Antibody recognition of ArfGAP with dual PH domains 2

Target, primate ArfGAP with dual PH domains 2 (possibly a single domain): MGDRERNKKRLLELLQAAGTGNAHCADCGAADPDWASYKLGIFICLNCSGVHRNFPDISKVKSVRLDFWDDSIVEGLKGTMDSS

Starting antibody Fv, with heavy chain (HC) and light chain (LC) each numbered sequentially: VH: QVQLQESGPGLVKPSETLSLTCTVSGGDSISGFQLWGWIRQPPGKGLEWIGSILSRGLTKYNPSLKSRVTISVDTSKNQFSLKMNSMTAADTAVYYCARLEVYFSGDSIYYGSLFIGYWGQGTLVTVSS VL: QSALTQPPSVSGAPGQRVAISCTGSSANINAGTAVHWYQQLPRTAPKLLIYGNDKRPSGVPDRFSGSQSGTSASLVITGLQPEDEADYFCQSYDSESYAQVFGTGTKVTVL

All structures and outcomes here are predictions from a model, and none has been checked by experiment.

1. The mutant changes HC phenylalanine 33 to threonine, leucine 54 to arginine, leucine 58 to threonine and phenylalanine 104 to tyrosine. It is predicted to impair binding severely. In the starting design, HC Phe33 rests on target Asp27 and Cys28, both leucines meet target Phe55, and HC Phe104 lies against target Asn47. The mutant cannot be placed reliably, but polar replacements plausibly remove the nonpolar cover around target Phe55.

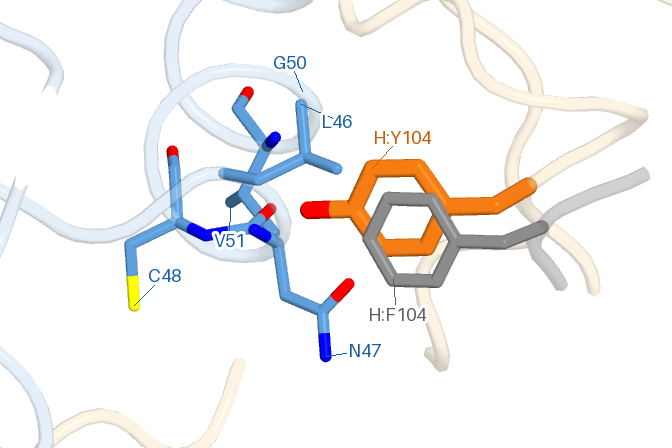
HC phenylalanine 104 to tyrosine, overlaid on the earlier pose, with the old side chain gray, the new one orange, and target residues including Leu46, Asn47 and Gly50 blue. In every panel, a dashed line is a polar contact in that particular model; a bond that most other predictions lack is treated as absent in the text.

2. HC threonine 59 to valine, HC glycine 112 to alanine and LC tyrosine 93 to threonine give a mutant that is inferior by the score. The backbone of HC Gly112 hydrogen-bonds to target Gly50 and Asn54, whereas alanine merely rests against Gly50. The salt bridge from HC Lys60 to target Asp57 also disappears. These polar losses may explain the result, since the other two positions only graze the target. The starting sequence remains the working design.

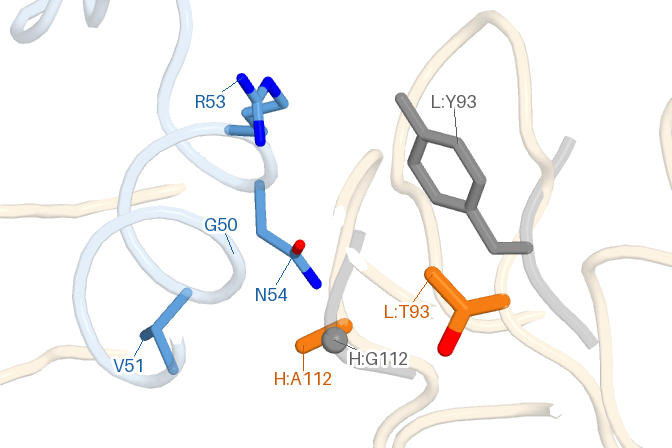
HC glycine 112 to alanine and LC tyrosine 93 to threonine, beside target Gly50, Arg53 and Asn54.

3. Changing HC phenylalanine 33 to arginine, leucine 35 to valine and tyrosine 110 to leucine, with LC tyrosine 98 to methionine, is predicted to impair binding greatly. Beforehand, HC Leu35 touches target Val51 and Phe55, HC Tyr110 lies on target Trp35 and Arg53, and LC Tyr98 meets target Pro56. The loss of broad aromatic surfaces is a possible cause, though no dependable structure emerges to show it.

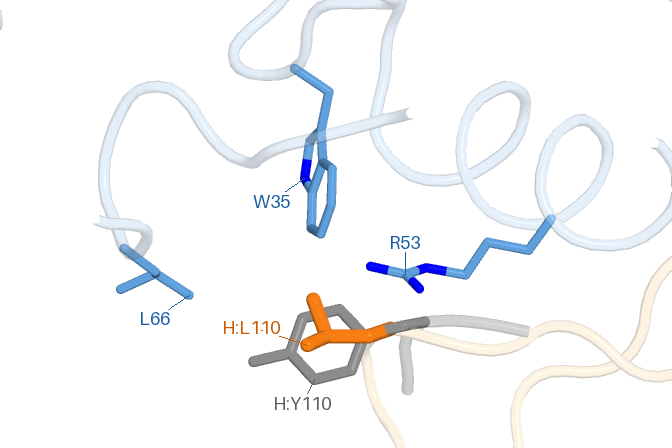
HC tyrosine 110 to leucine, with target Trp35, Arg53 and Leu66.

4. HC isoleucine 109 to proline and glycine 112 to serine, with LC threonine 33 to isoleucine and serine 97 to threonine, are predicted to improve binding. HC Ile109 only brushes target Leu46, but proline settles against target Trp35, a common pairing of rings. HC Ser112 both touches target Gly50 and hydrogen-bonds to its backbone. Nearby, HC Tyr110 gains a hydrogen bond to target Asp67 and HC Phe104 reaches target Leu46, although HC Ser52 and Leu58 lose some packing. Neither LC position makes lasting contact, so a better-fitting HC CDR3 loop is the likely explanation. All four changes enter the working design.

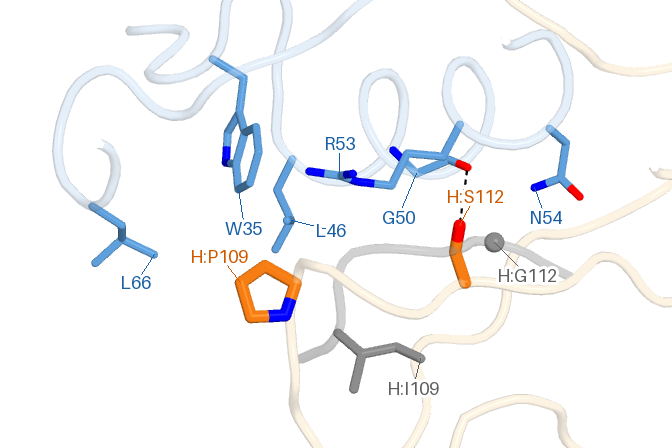
HC glycine 112 to serine and isoleucine 109 to proline, near target Trp35, Gly50 and Asn54.

5. With HC isoleucine 30 to serine, the mutant is superior by the score. Neither side chain at this CDR1 position holds a contact with the target. Elsewhere, HC Ser112 gains a hydrogen bond to target Asn54, while HC Arg56 loses its salt bridge to target Asp27. The benefit belongs to this one change but appears indirect, and the contacts do not reveal its route. The serine is carried forward.

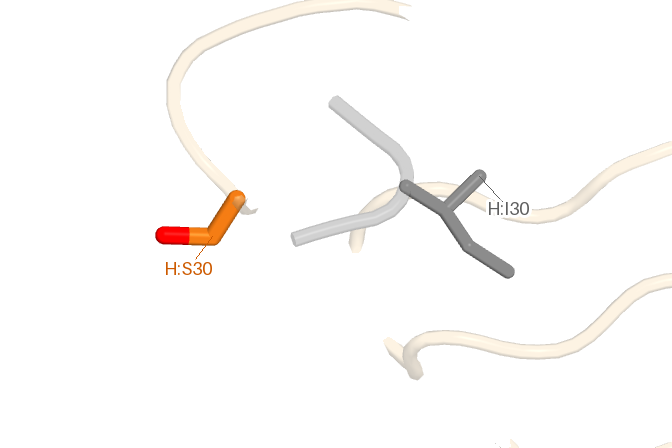
HC isoleucine 30 to serine, with the earlier binder overlaid on the new pose and no target residue near enough to draw.

6. HC leucine 114 to phenylalanine is predicted to impair binding. Leucine in this CDR3 position fits against target Val51, Asn54 and Phe55; phenylalanine keeps the first two and loses Phe55. Both side chains are hydrophobic, which suggests that shape matters here: a branched chain seems to fit where a larger, flat ring does not.

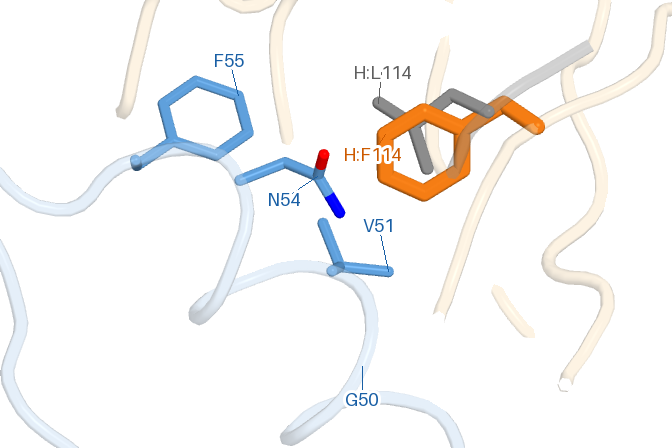
HC leucine 114 to phenylalanine, with target Val51, Asn54 and Phe55.

7. The mutant carrying HC tyrosine 111 to glutamine, serine 112 to tyrosine, serine 113 to asparagine and leucine 114 to asparagine is far inferior by the score. HC Tyr112 engages target Arg53 in place of the serine's hydrogen bonds to target Gly50 and Asn54. HC Asn114 bonds to target Asn54 but gives up the leucine's nonpolar packing. The new contacts apparently cannot replace a close fit along the target helix.

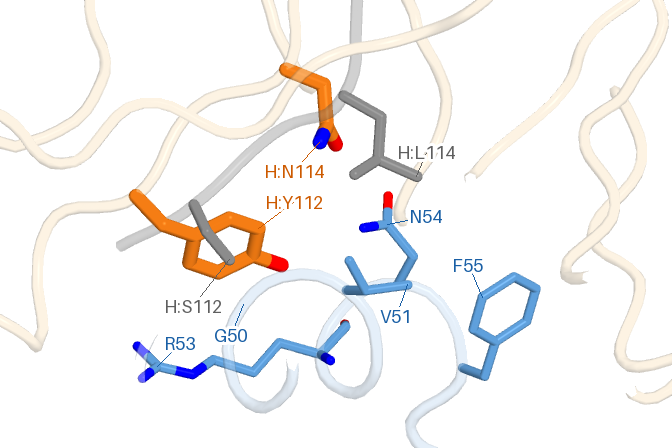
HC serine 112 to tyrosine and leucine 114 to asparagine, beside target Gly50, Arg53, Asn54 and Phe55.

8. HC leucine 58 to arginine, phenylalanine 104 to tryptophan and tyrosine 110 to isoleucine, plus LC tyrosine 93 to leucine, are predicted to impair binding sharply. All four positions serve the working interface: HC Leu58 meets target Ile58, HC Phe104 covers target Leu46, Asn47 and Gly50, HC Tyr110 spans target Trp35 and Asp67, and LC Tyr93 bonds to the backbone of target Asn54. The mutant's placement is uncertain, and no one change can be blamed.

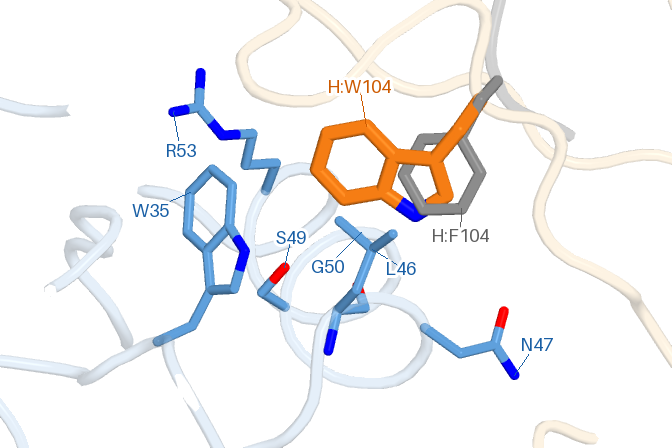
HC phenylalanine 104 to tryptophan, near target Leu46, Asn47 and Gly50.

9. Combining HC leucine 35 to phenylalanine, valine 102 to asparagine, tyrosine 110 to serine and leucine 114 to threonine yields a much inferior score. In the working design, HC Leu35, Val102 and Leu114 converge on target Val51. Enlarging one and making the others polar probably disrupts this hydrophobic cluster, while serine lacks the ring that meets target Trp35. The model finds no trustworthy arrangement for the mutant.

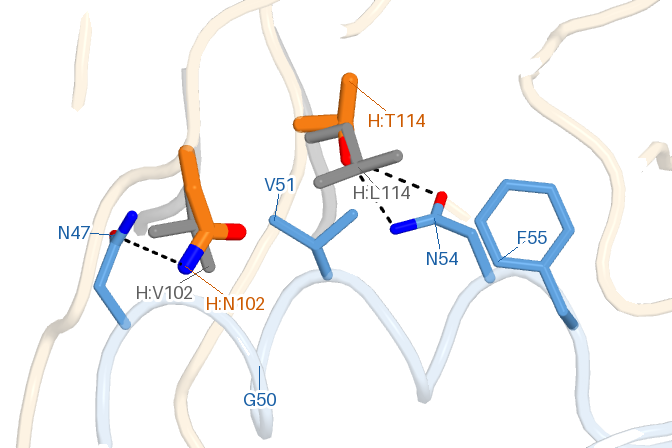
HC valine 102 to asparagine and leucine 114 to threonine, with target Asn47, Val51 and Phe55.

10. The changes are HC serine 55 to glycine, valine 102 to alanine, serine 112 to glycine and leucine 114 to alanine. They are predicted to impair binding heavily. Every side chain shrinks, removing hydroxyls from positions that bond to target Asp27 and Asn54, and carbon surface from around target Val51. Too little may remain to grip the helix, although the new contacts cannot be established.

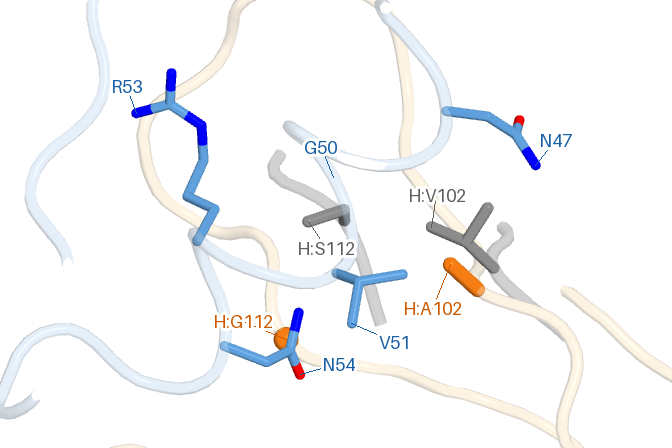
HC serine 112 to glycine and valine 102 to alanine, overlaid on the earlier pose near target Gly50, Val51 and Asn54.

11. HC leucine 35 to alanine, tyrosine 110 to phenylalanine and serine 112 to tyrosine leave the mutant far inferior by the score. Phenylalanine keeps the ring at HC 110 but has no hydroxyl to offer target Asp67. Tyrosine at HC 112 again puts bulk where a small residue sits close to target Gly50. Either could contribute, but without a reliable complex both remain inferences.

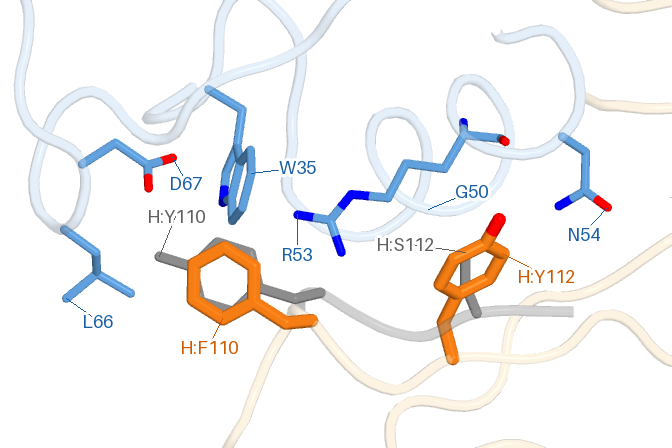
HC tyrosine 110 to phenylalanine and serine 112 to tyrosine, with target Trp35, Gly50, Asn54 and Asp67.

12. For HC glycine 32 to aspartate, HC tyrosine 110 to isoleucine and LC tyrosine 93 to tryptophan, the prediction is greatly impaired binding. HC Ile110 leans on target Arg53 instead of Trp35 and Asp67, LC Trp93 loses the hydrogen bond to target Asn54, and HC Asp32 finds no stable partner. HC Val102 and Phe104 also shed some helix contact. The salt bridge from HC Arg56 to target Asp27 returns, evidently without making up the difference.

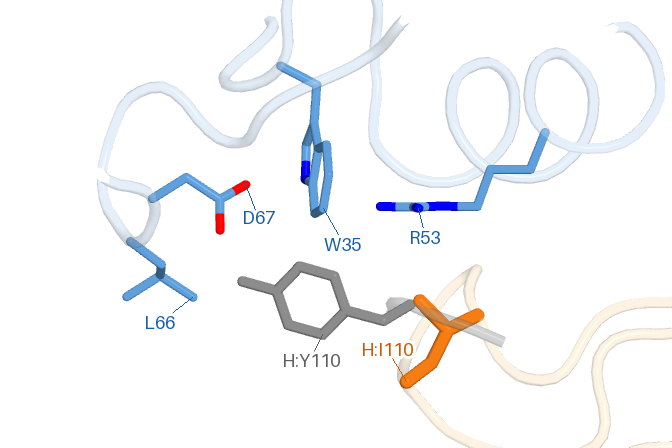
HC tyrosine 110 to isoleucine, beside target Trp35, Arg53 and Asp67.

13. Changing HC phenylalanine 33 to glycine, glutamine 34 to valine and arginine 56 to serine is predicted to improve binding. The backbone bond from HC Phe33 to target Asp27 goes, and HC Gly33 and Val34 lightly touch the helix around target Val51. HC Ser56 now hydrogen-bonds to target Asp27, whereas the arginine lay against target Ile42. HC Pro109 adds a backbone bond to target Arg53. Less bulk may let the loops settle better, though the individual effects are not separated. This mutant becomes the working design.

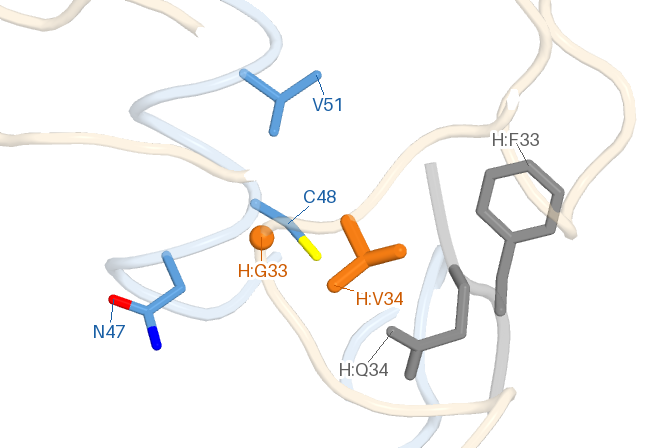
HC phenylalanine 33 to glycine and glutamine 34 to valine, with the earlier binder overlaid on the new pose near target Asn47, Cys48 and Val51.

14. HC leucine 114 to glutamate is inferior by the score. Glutamate only skims target Val51 and Asn54 and no longer reaches Phe55, as might be expected of a charge that is costly to bury against nonpolar groups. HC Lys60 also trades its salt bridge with target Asp57 for a bond to the backbone of target Asn54, and HC Pro109 loses its bond to target Arg53.

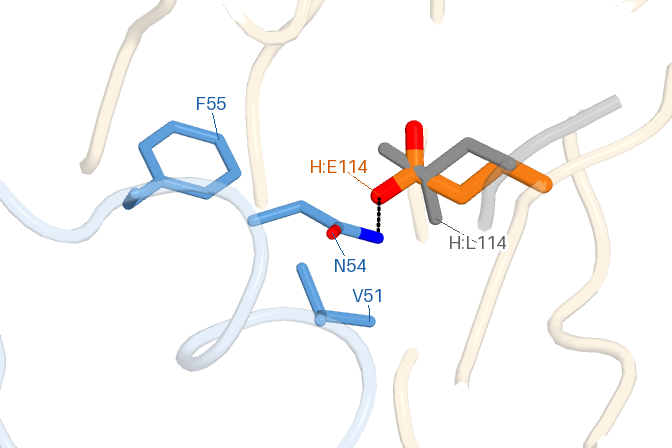
HC leucine 114 to glutamate, with target Val51, Asn54 and Phe55.

15. Together, HC glycine 32 to phenylalanine, glycine 33 to leucine, tyrosine 110 to tryptophan and serine 113 to glycine are predicted to impair binding severely. The two original glycines lie just within reach of target Asn47 and Cys48, where added bulk might crowd the present fit. Tryptophan may also fail to reproduce the tyrosine's bond to target Asp67. The modelled complex is too uncertain to decide.

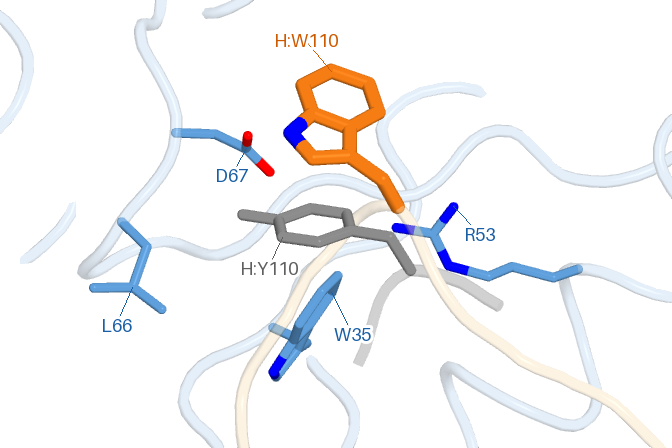
HC tyrosine 110 to tryptophan, near target Trp35, Arg53 and Asp67.

16. A mutant with HC glycine 33 to leucine, HC leucine 114 to tryptophan and LC tyrosine 93 to glutamate is greatly inferior by the score. HC Leu114 and LC Tyr93 both press against target Asn54 in the working design, and that neighbourhood now receives a large ring and a charge. No convincing placement results, but a poor fit for tryptophan would agree with the phenylalanine result at HC 114.

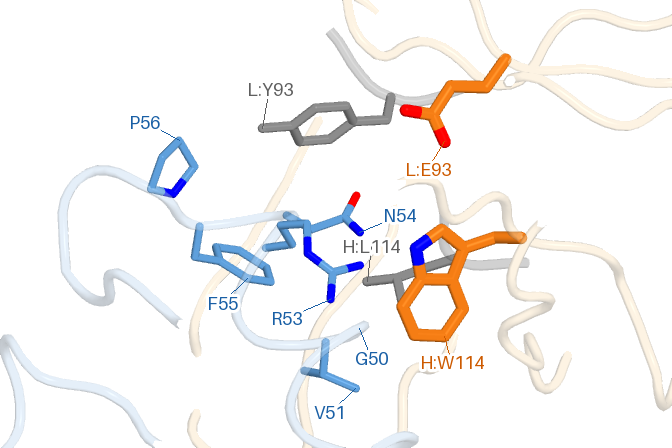
HC leucine 114 to tryptophan and LC tyrosine 93 to glutamate, beside target Val51, Asn54 and Phe55.

17. HC leucine 35 to alanine and phenylalanine 115 to tyrosine, with LC alanine 31 to glutamate and tyrosine 93 to serine, leave predicted binding essentially unchanged. HC Ala35 retains only faint contact with target Val51 and Phe55, LC Ser93 drops the bond to target Asn54, and the other two positions make no lasting contact. New packing of HC Leu54 on target Phe55 may compensate. HC Leu35 and LC Tyr93 thus seem replaceable in this setting, and the working design stays as it is.

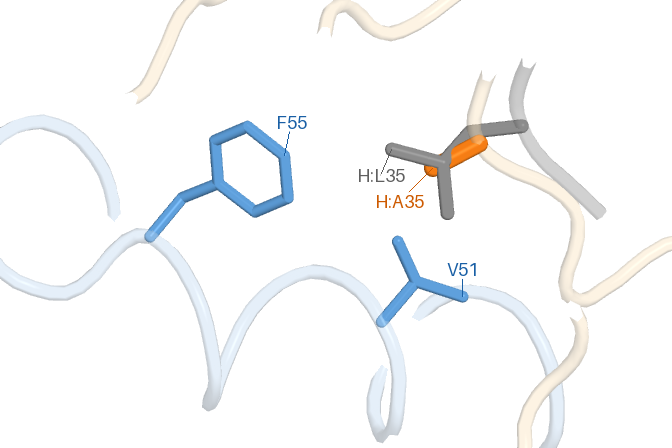
HC leucine 35 to alanine, with target Val51 and Phe55.

The best design combines the changes of mutants 4, 5 and 13. It is far superior to the start by the score, and its interface is predicted with confidence.

Final sequence: VH: QVQLQESGPGLVKPSETLSLTCTVSGGDSSSGGVLWGWIRQPPGKGLEWIGSILSSGLTKYNPSLKSRVTISVDTSKNQFSLKMNSMTAADTAVYYCARLEVYFSGDSPYYSSLFIGYWGQGTLVTVSS VL: QSALTQPPSVSGAPGQRVAISCTGSSANINAGIAVHWYQQLPRTAPKLLIYGNDKRPSGVPDRFSGSQSGTSASLVITGLQPEDEADYFCQSYDSETYAQVFGTGTKVTVL

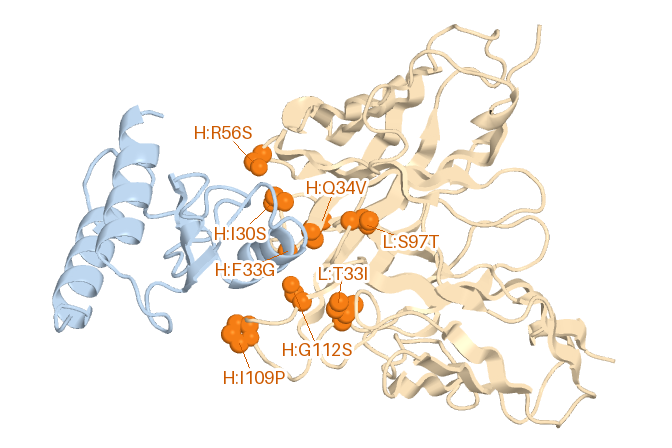
The final complex, with the target pale blue, the binder pale orange and side chains that differ from the start as orange spheres.

The predictions favor a binder whose HC CDR3 closely follows the target's helical surface from Leu46 to Asn54. HC Val102 and Phe104 provide nonpolar cover, while a small, hydrogen-bonding serine at HC 112 engages target Gly50 and Asn54. Leucine at HC 114 is the best-isolated interface preference, since either phenylalanine or glutamate alone impairs predicted binding. HC Pro109 and Tyr110 present rings to target Trp35, and the tyrosine also bonds to target Asp67. Every mutant replacing that tyrosine fares far worse, though always with other changes present.

Around this core, the favored design pairs HC Ser56 with target Asp27, HC Leu58 with target Ile58, the positive HC Lys60 with target Asp57, and LC Tyr98 with target Pro56. Serine is preferred over isoleucine at HC 30, and HC Gly33, Val34 and Ser56 are favored as a set. HC 35 and LC 93 can accept smaller residues in at least one combination. The predictions argue against bulk at HC 112, a ring or negative charge at HC 114, loss of HC Tyr110, and making several of the hydrophobic residues around target Val51 and Phe55 smaller or more polar at once.